# Nanobody variants against a bacterial YCII-related domain-containing protein

Target: MQYVYVLKPARAEIALHRPTPAEEAVIEEHFRYQEELNRRGIVLLAGHTTLEDERAFALCVIEAPSEPVARDIMNKDPAVWQGIMTGELFPFRVTMMAEHALQS

Starting nanobody (both chains numbered sequentially): QVQLQESGGGLVQPGGSLRLSCAASGSTDGLYQMGWYRQVPGKERELVATIFHNGRTKFADSARGRFTISRGNAKNTVYLQMNNLKPEDTAVYYCWSLRFFGGLQDTWGQGTQVTVSS

Predicted structure:
């Protein structure tokens, strides 16, 4: 089963690319979390808007055996449990993906 | 916690076959993969084969075509069928599982010796 979780900044300054040093540390931890899960085949795709305003969001498409597991994955994201982002989980279906989607 | 119990190792002549089994018990919700790694003394463990929760499989190049991996009816047991064994397949074979529950978790079995020798 596939899911997407969507993260939105809890503070406007994060959306404006002006996080505190403590928030920067959490953002780095969040990236490492998703990177490890991607290496393990759990995260299928992760990315974020490049906007510098309040519309900013990130998303993470995951494979999970059930919704409770998918929700646990979202809730264990450092950005979520440390409160710098708010998360919402949706059932999802990847219908297509290009082999060369990532830019070098 | 997941516990893994392997069986089926032993001594076999070149060209022979062995079937390894691994049973998972304990907290098995959230299992993504189960499979087999092997290790020769002095070297790192290397992937042999895995089966994903959706039935997809992945094999090391050295195993492709000779080994098969399957899941038992209960879904918490996996089998590695090893055919046409060669001396270079001699190693300790470890069952391995990948699970996410309260965090990412790798679990390893105790290992079972496979020896291919005349």
């Amino acid at each position: 089963m596939q899911y997407v979780y969507v993260l939105k900044p809890a503070r406007a300054e994060i959306a404006l690319h002006r996080p505190t040093p403590a928030e920067e540390a959490v953002i780095e931890e969040h990236f490492r979390y998703q990177e490890e899960l991607n290496r393990r085949g759990i995260v299928l795709l992760a990315g974020h808007t490049t906007l510098e305003d309040e519309r900013a969001f990130a998303l993470c498409v995951i494979e999970a055996p059930s919704e409770p597991v998918a929700r646990d994955i979202m809730n264990k994201d450092p950005a979520v449990w440390q409160g710098i982002m708010t998360g919402e989980l949706f059932p999802f279906r990847v219908t297509m993906m290009a082999e060369h989607a990532l830019q070098s | 916690q997941v516990q893994l119990q392997e069986s089926g190792g032993g001594l076999v002549q070149p060209g022979g076959s062995l079937r390894l089994s691994c049973a998972a018990s304990g907290s098995t919700d959230g299992l993504y993969q189960m499979g087999w790694y092997r290790q020769v003394p002095g070297k790192e463990r290397e992937l042999v084969a895995t089966i994903f929760h959706n039935g997809r499989t992945k094999f090391a190049d050295s195993a492709r075509g000779r080994f098969t991996i399957s899941r038992g009816n209960a879904k918490n047991t996996v089998y590695l069928q090893m055919n046409n064994l060669k001396p270079e397949d001699t190693a300790v074979y470890y069952c391995w599982s990948l699970r996410f529950f309260g965090g990412l978790q790798d679990t390893w079995g105790q290992g079972t010796q496979v020896t291919v020798s005349s």

All structures and binding outcomes below come from computation, and none is measured.

## 1. Phe101→Gln and Leu104→Ile

Phe101→Gln and Leu104→Ile alter CDR3 of the starting nanobody, the initial baseline, whose position on the target is too uncertain to assign contacts. Adding them should make binding weaker. The variant's position is equally uncertain, so contacts offer no explanation, and neither mutation is kept.

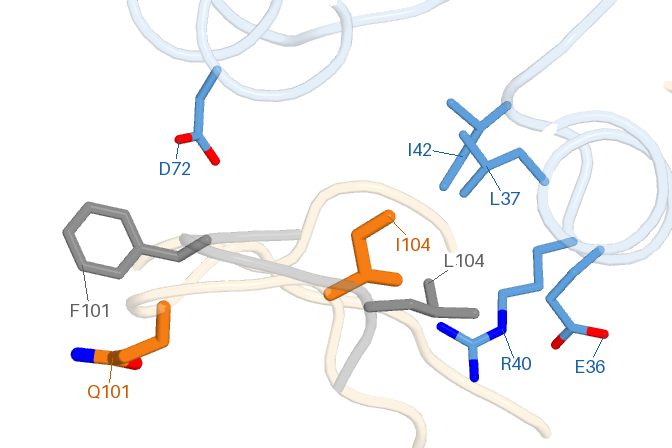
Phe101→Gln and Leu104→Ile with target Glu36, Leu37, Arg40, Ile42 and Asp72 (old side chains gray, new ones orange, target residues blue). Dashes in these pictures mark polar contacts in a single prediction; some don't hold up in repeat predictions, and the text doesn't count them.

## 2. Tyr32→Asn and Phe100→Asn

Tyr32→Asn in CDR1 and Phe100→Asn in CDR3 replace aromatic residues with no established partners. Afterward, the binder is predicted to hold the target more loosely than the baseline does. Placement remains unreliable, though small amides generally offer less hydrophobic surface than rings.

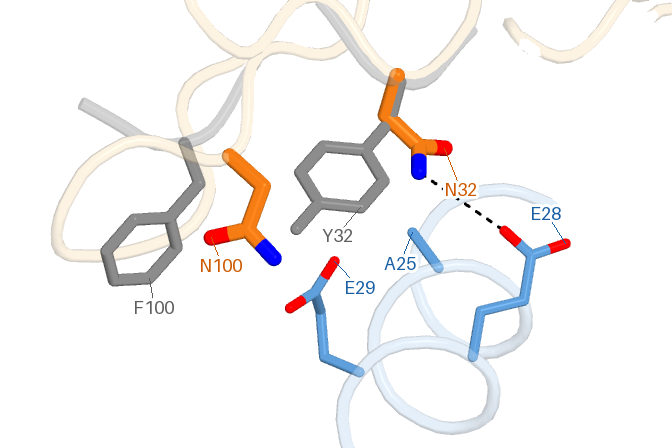
Tyr32→Asn and Phe100→Asn with target Ala25, Glu28 and Glu29, the old binder superimposed on the new pose.

## 3. Gly30→Asp and Asp106→Ile

Next come Gly30→Asp in CDR1 and Asp106→Ile in CDR3, where the baseline's contacts are unknown. They hurt predicted binding. One adds a negative charge and the other removes one, but no dependable complex emerges to separate their effects.

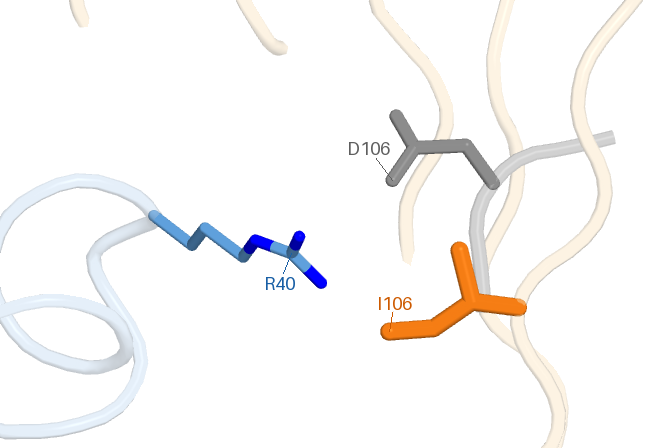
Asp106→Ile with target Arg40.

## 4. Phe100→Ile and Gly102→Asn

Phe100→Ile and Gly102→Asn remove a ring and a flexible glycine from CDR3, neither with known contacts. The pair is a predicted loss for binding. The binder still cannot be placed reliably, leaving the cause open.

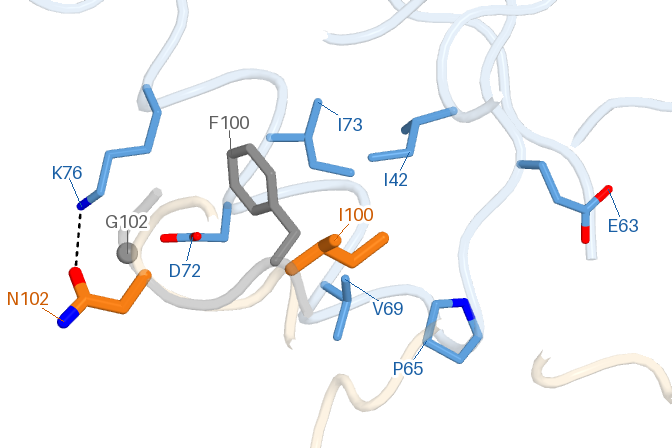
Phe100→Ile and Gly102→Asn with target Val69, Asp72, Ile73 and Lys76.

## 5. Leu98→Ile and Gly103→Tyr

Leu98→Ile and Gly103→Tyr add β-branching and bulk at CDR3 positions without assigned partners. The variant appears in the model to bind less strongly than the baseline. Its docking is too doubtful to suggest why.

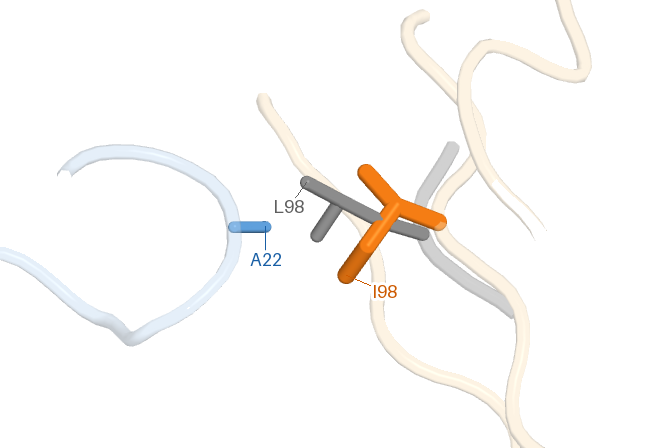
Leu98→Ile with target Ala22, the old binder superimposed on the new pose.

## 6. Phe100→Asn, Phe101→Met and Gly102→Ala

Phe100→Asn, Phe101→Met and Gly102→Ala rewrite consecutive CDR3 residues whose contacts are undefined. Adding them is expected to weaken binding. No trustworthy arrangement appears, and the starting nanobody remains the baseline.

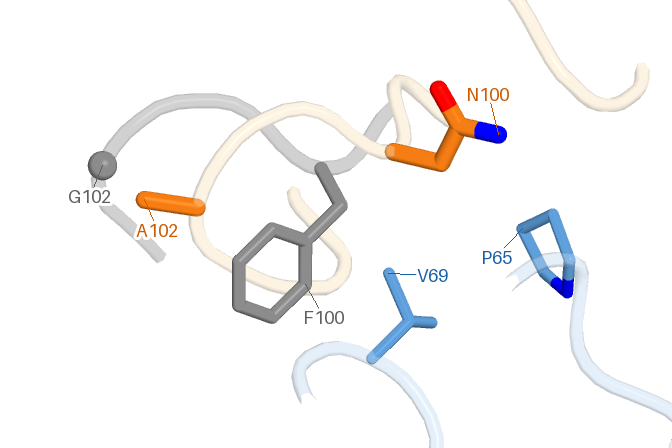
Phe100→Asn and Gly102→Ala with target Pro65 and Val69, the old binder superimposed on the new pose.

## 7. His53→Phe and Phe101→Asp

His53→Phe in CDR2 and Phe101→Asp in CDR3 again replace residues with no established partners. Afterward, the binder is predicted to hold the target far more tightly, and this variant becomes the baseline.

Contacts can now be assigned. Phe53 rests against target Glu63, Ala64 and Pro65, where a strand runs into a loop, a patch that plausibly suits a nonpolar ring. Asp101 lies near target Asp72, a like-charge pairing that does not explain the gain. Neither mutation can be credited alone.

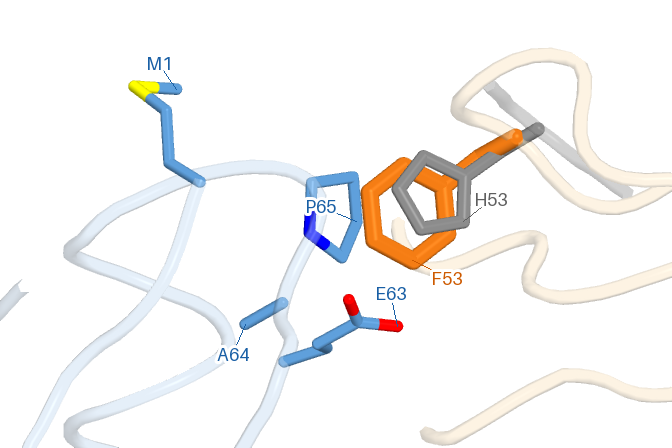
His53→Phe with target Met1, Glu63, Ala64 and Pro65.

## 8. Phe100→Leu and Leu104→Val

Consider Phe100→Leu and Leu104→Val in CDR3. Phe100 nestles among the target's helical Tyr33, Leu37, Asp72, Ile73 and Lys76, while Leu104 meets target Glu36 and Leu37. The mutations greatly hurt predicted binding. The binder's placement becomes uncertain again, perhaps because smaller side chains underfill this surface.

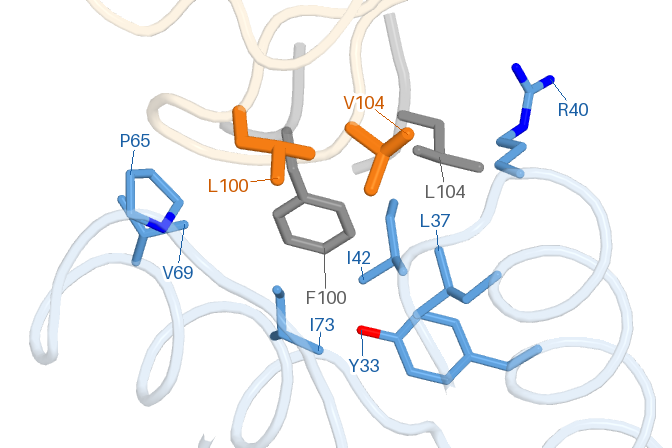
Phe100→Leu and Leu104→Val with target Tyr33, Leu37, Arg40 and Ile73.

## 9. Gly30→Thr and Gly102→Ala

Gly30→Thr and Gly102→Ala add side chains where Gly30 grazes target Pro65 and Val69 and the Gly102 backbone hydrogen-bonds to target Asp72. The pair is a large predicted loss for binding. No reliable complex remains. Either loop may need glycine's compactness or conformational freedom.

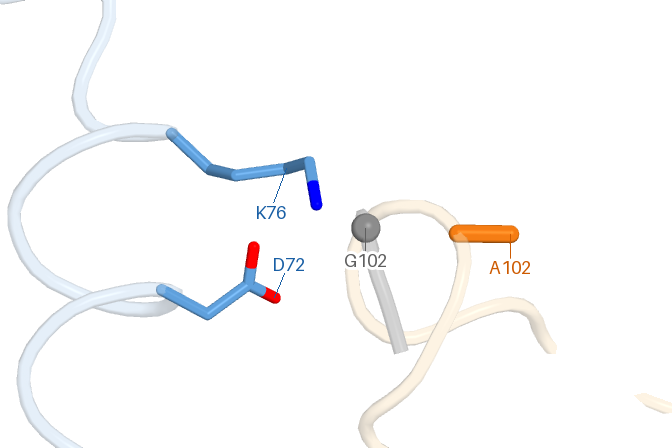
Gly102→Ala with target Asp72 and Lys76.

## 10. Leu31→Ile and Phe100→Tyr

Leu31→Ile changes a CDR1 residue that brushes target Pro65, and Phe100→Tyr adds a hydroxyl to the ring seated among the target's helices. The variant is modelled to bind far less strongly than the baseline.

Ile31 makes no lasting contact, and Tyr100 touches only target Val69 and Asp72. Phe53 loses target Glu63, and Asp101 and Gly102 lose their contacts with target Asp72. The hydroxyl may fit poorly in the largely nonpolar site and displace CDR3, though Ile31 could contribute.

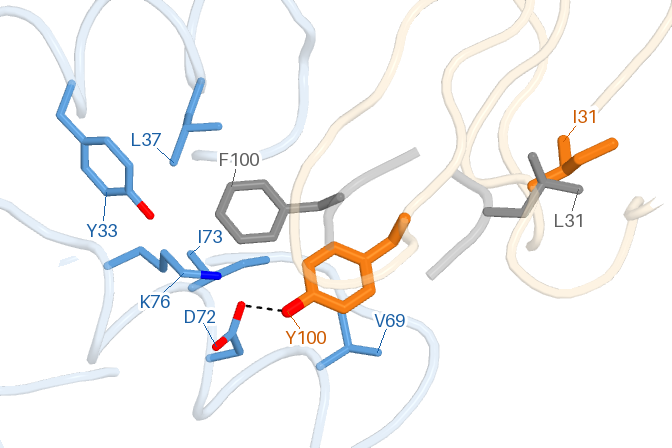
Leu31→Ile and Phe100→Tyr with target Tyr33, Leu37, Val69, Asp72 and Ile73.

## 11. Tyr32→Trp and Phe53→Gly

Tyr32→Trp and Phe53→Gly change rings that both touch target Glu63, Ala64 and Pro65. Tyr32 also contacts target Ile42, Val69 and Ile73 and hydrogen-bonds to the Glu63 backbone. Adding these mutations should make binding much weaker. The model no longer settles on a placement. Tryptophan may be too bulky, and glycine has no side chain to pack.

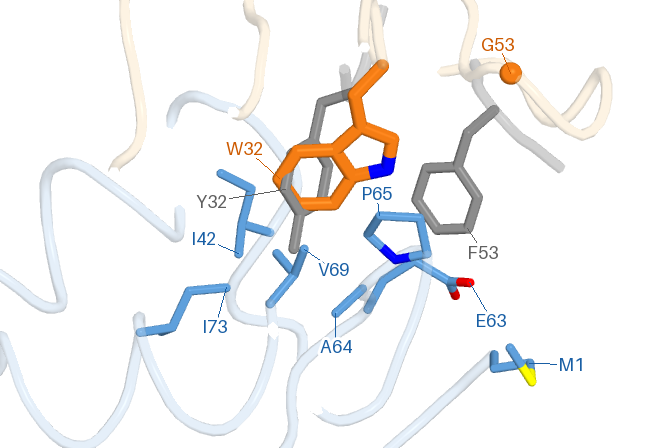
Tyr32→Trp and Phe53→Gly with target Ile42, Glu63, Ala64 and Pro65.

## 12. Tyr32→Phe and Gln33→Glu

Tyr32→Phe removes the hydroxyl from the residue bonded to the target's Glu63 backbone, and Gln33→Glu replaces a CDR1 amide bonded to its Arg40 backbone. Afterward, the binder is expected to hold on more tightly, making this the baseline.

Both hydrogen bonds disappear. Phe32 retains target Ile42, Ala64, Pro65, Val69 and Ile73, suggesting that nonpolar packing matters more than the hydroxyl. Glu33 only skims target Arg40, so charge attraction is possible, but the contacts do not clearly explain the gain.

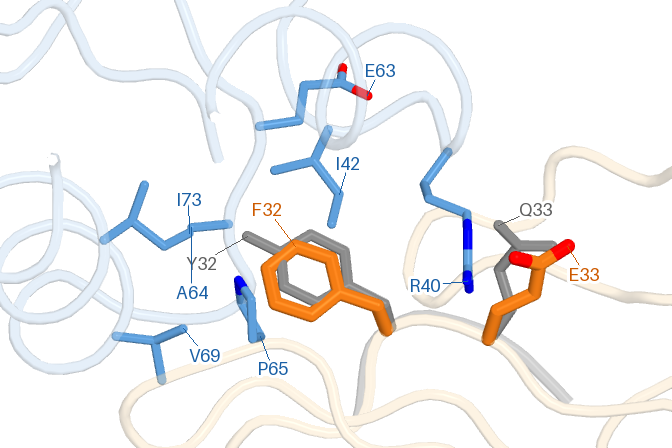
Tyr32→Phe and Gln33→Glu with target Arg40, Ile42, Glu63 and Pro65.

## 13. Phe32→Tyr and Phe52→Arg

Phe32→Tyr restores the hydroxyl on that nonpolar patch, while Phe52→Arg replaces a CDR2 ring in marginal contact with target Arg40, Gly41, Ile42 and Glu63. They help predicted binding and are carried forward.

Tyr32 regains its bond to the target's Glu63 backbone but loses target Val69 and Ile73. Arg52 hydrogen-bonds to the target's Arg40 backbone and lies against its Gly41, while binder Arg56 loses a bond to that glycine's backbone. A long hydrogen-bond donor plausibly suits this helix end, although its effect is not isolated.

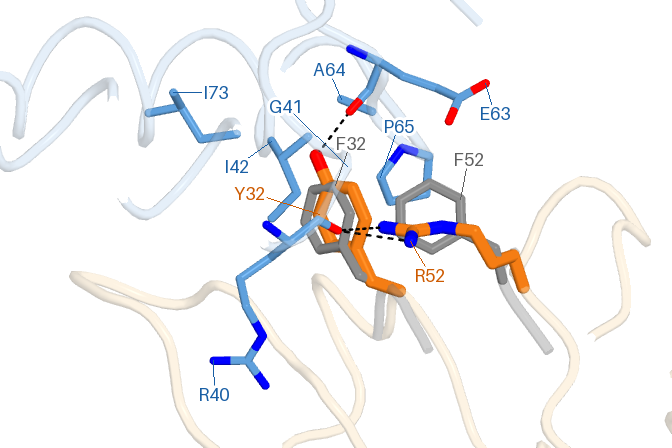
Phe32→Tyr and Phe52→Arg with target Arg40, Gly41, Ile42 and Glu63.

## 14. Tyr32→Leu and Phe53→His

Tyr32→Leu and Phe53→His alter the rings sharing target Glu63, Ala64 and Pro65, with Tyr32 also reaching target Ile42. The pair is a predicted loss for binding.

Leu32 keeps only target Ile42 and Pro65 and forms no hydrogen bond. His53 retains the partners of Phe53, and Leu104 gains target Arg40. Reduced coverage at position 32 is a likely cause, though histidine's polarity may also matter.

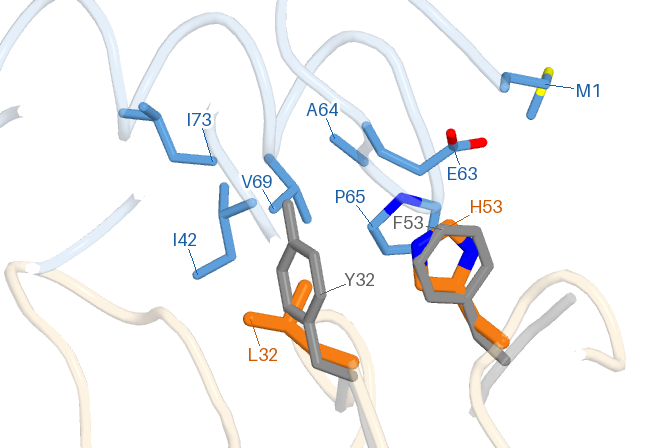
Tyr32→Leu and Phe53→His with target Ile42, Glu63, Ala64 and Pro65.

## 15. Tyr32→Lys and Gly102→His

Tyr32→Lys and Gly102→His replace residues hydrogen-bonded to target Glu63 and Asp72, respectively. The variant is predicted to bind far less strongly than the baseline. Its position on the target is unresolved. A charge on the nonpolar patch or crowding near target Asp72 could be responsible.

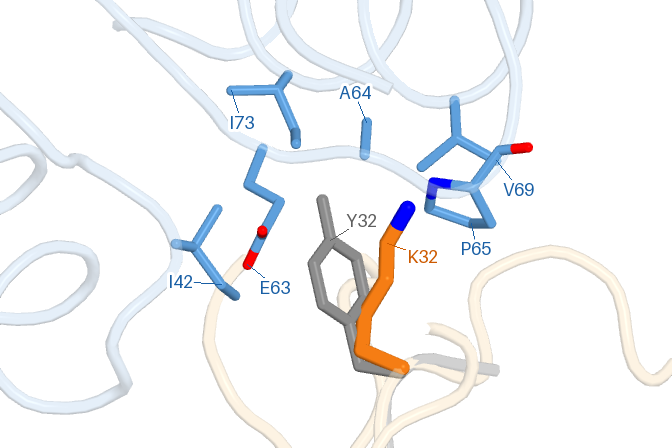
Tyr32→Lys with target Ile42, Glu63, Ala64 and Pro65, the variant superimposed on the earlier pose.

## 16. Tyr32→Leu and Arg56→Gly

Tyr32→Leu removes the ring spanning target Ile42, Glu63, Ala64 and Pro65, and Arg56→Gly removes a CDR2 side chain that grazes target Glu63. Adding them should weaken binding.

Leu32 again reaches only target Ile42 and Pro65, Gly56 has no persistent partner, and Leu104 again gains target Arg40. The repeated pattern suggests that leucine covers too little, although losing a positive charge near target Glu63 may contribute.

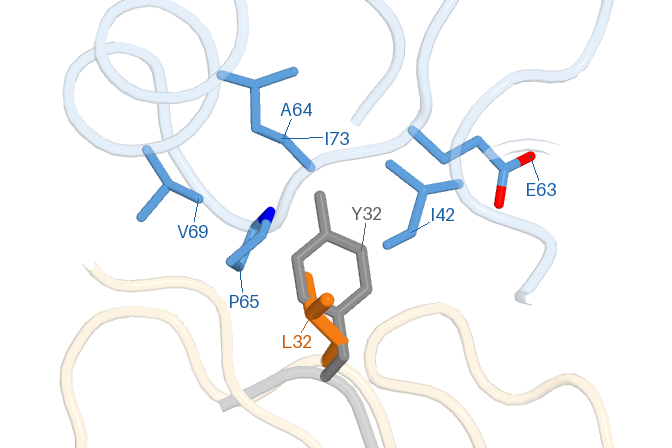
Tyr32→Leu with target Ile42, Glu63, Ala64 and Pro65.

## 17. Tyr32→Phe, Asn54→Thr and Arg99→Val

Tyr32→Phe and Asn54→Thr (CDR2) change residues that hydrogen-bond to target Glu63, while Arg99→Val changes a CDR3 residue with no stable contact. Afterward, the binder is predicted to hold on more tightly, and the variant becomes the baseline.

Phe32 covers target Ile42, Ala64, Pro65 and Val69, and Thr54 leans on target Glu63 without a hydrogen bond. Val99 remains unengaged, and Leu104 trades target Glu36 for Arg40. Packing may compensate for the lost bonds, but no mutation earns individual credit.

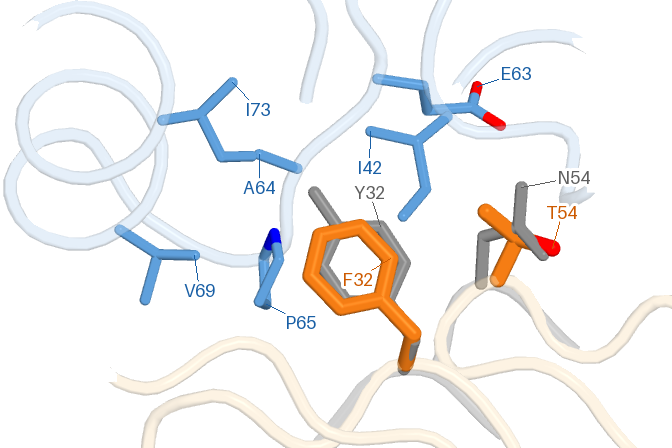
Tyr32→Phe and Asn54→Thr with target Ile42, Glu63, Pro65 and Val69.

## 18. Phe32→Leu, Phe53→Tyr and Asp101→Pro

Phe32→Leu and Phe53→Tyr change the rings around target Ala64 and Pro65, and Asp101→Pro removes the negative charge beside target Asp72. Together they greatly hurt predicted binding.

Tyr53 keeps its packing and adds hydrogen bonds to the backbones of target Met1 and Ala64. However, Leu32 touches only target Ile42 and Pro65, and Pro101 scarcely reaches target Asp72. Arg52 loses a backbone bond to target Gly41, and Phe100 loses target Leu37. Poorer packing and a proline-constrained CDR3 may outweigh the new bonds.

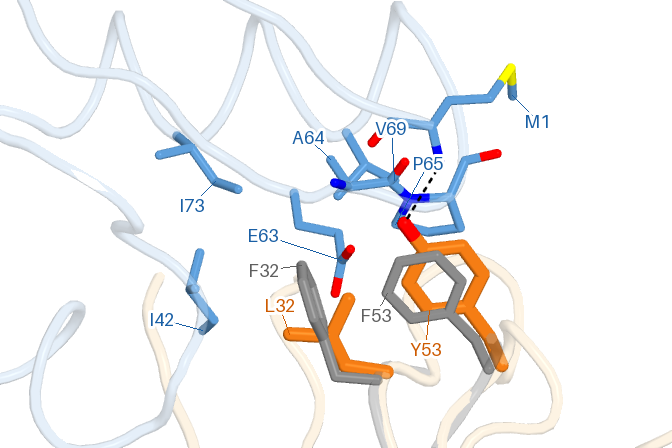
Phe32→Leu and Phe53→Tyr with target Met1, Ile42, Ala64 and Pro65.

## Final design and what the predictions favor

Variant 17 is the best overall, with a confidently modelled interface and far better predicted binding than the start. It carries Tyr32→Phe, Gln33→Glu, Phe52→Arg, His53→Phe, Asn54→Thr, Arg99→Val and Phe101→Asp.

Final sequence: QVQLQESGGGLVQPGGSLRLSCAASGSTDGLFEMGWYRQVPGKERELVATIRFTGRTKFADSARGRFTISRGNAKNTVYLQMNNLKPEDTAVYYCWSLVFDGGLQDTWGQGTQVTVSS

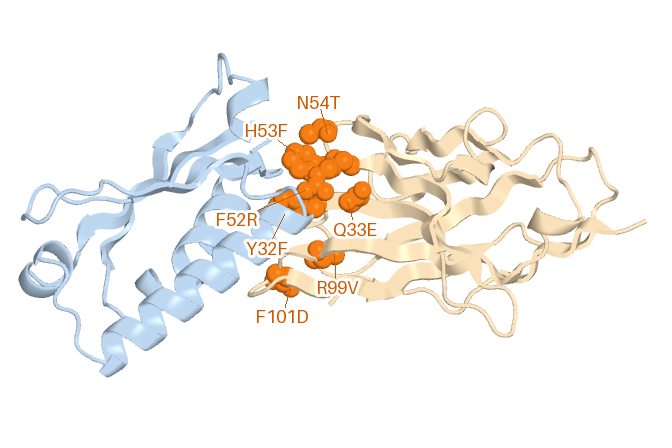
The final complex, with the target pale blue, the binder pale orange and side chains that differ from the start as orange spheres.

The predictions favor an aromatic core: Phe or Tyr at binder position 32 over target Ile42, Ala64 and Pro65, Phe53 along target Glu63 to Pro65, and Phe100 among target Tyr33, Leu37, Asp72, Ile73 and Lys76. Gly102 bonds through its backbone to target Asp72, while nearby Asp101 is tolerated despite its like charge.

Around this core, the favored design pairs long donors and complementary charges with the target's polar groups. Arg52 bonds to the backbones of target Arg40 and Gly41, and Arg56 forms a salt bridge with target Glu63, which Thr54 also touches. Asp106 forms a salt bridge with target Arg40, against which Leu98 and Leu104 pack.

Every variant combines mutations, so individual preferences remain inferences. With that caveat, the predictions argue against Leu, Lys, Asn or Trp at binder position 32, replacing Phe53 or Phe100, adding a side chain at 102, and pursuing hydrogen bonds at the expense of aromatic packing.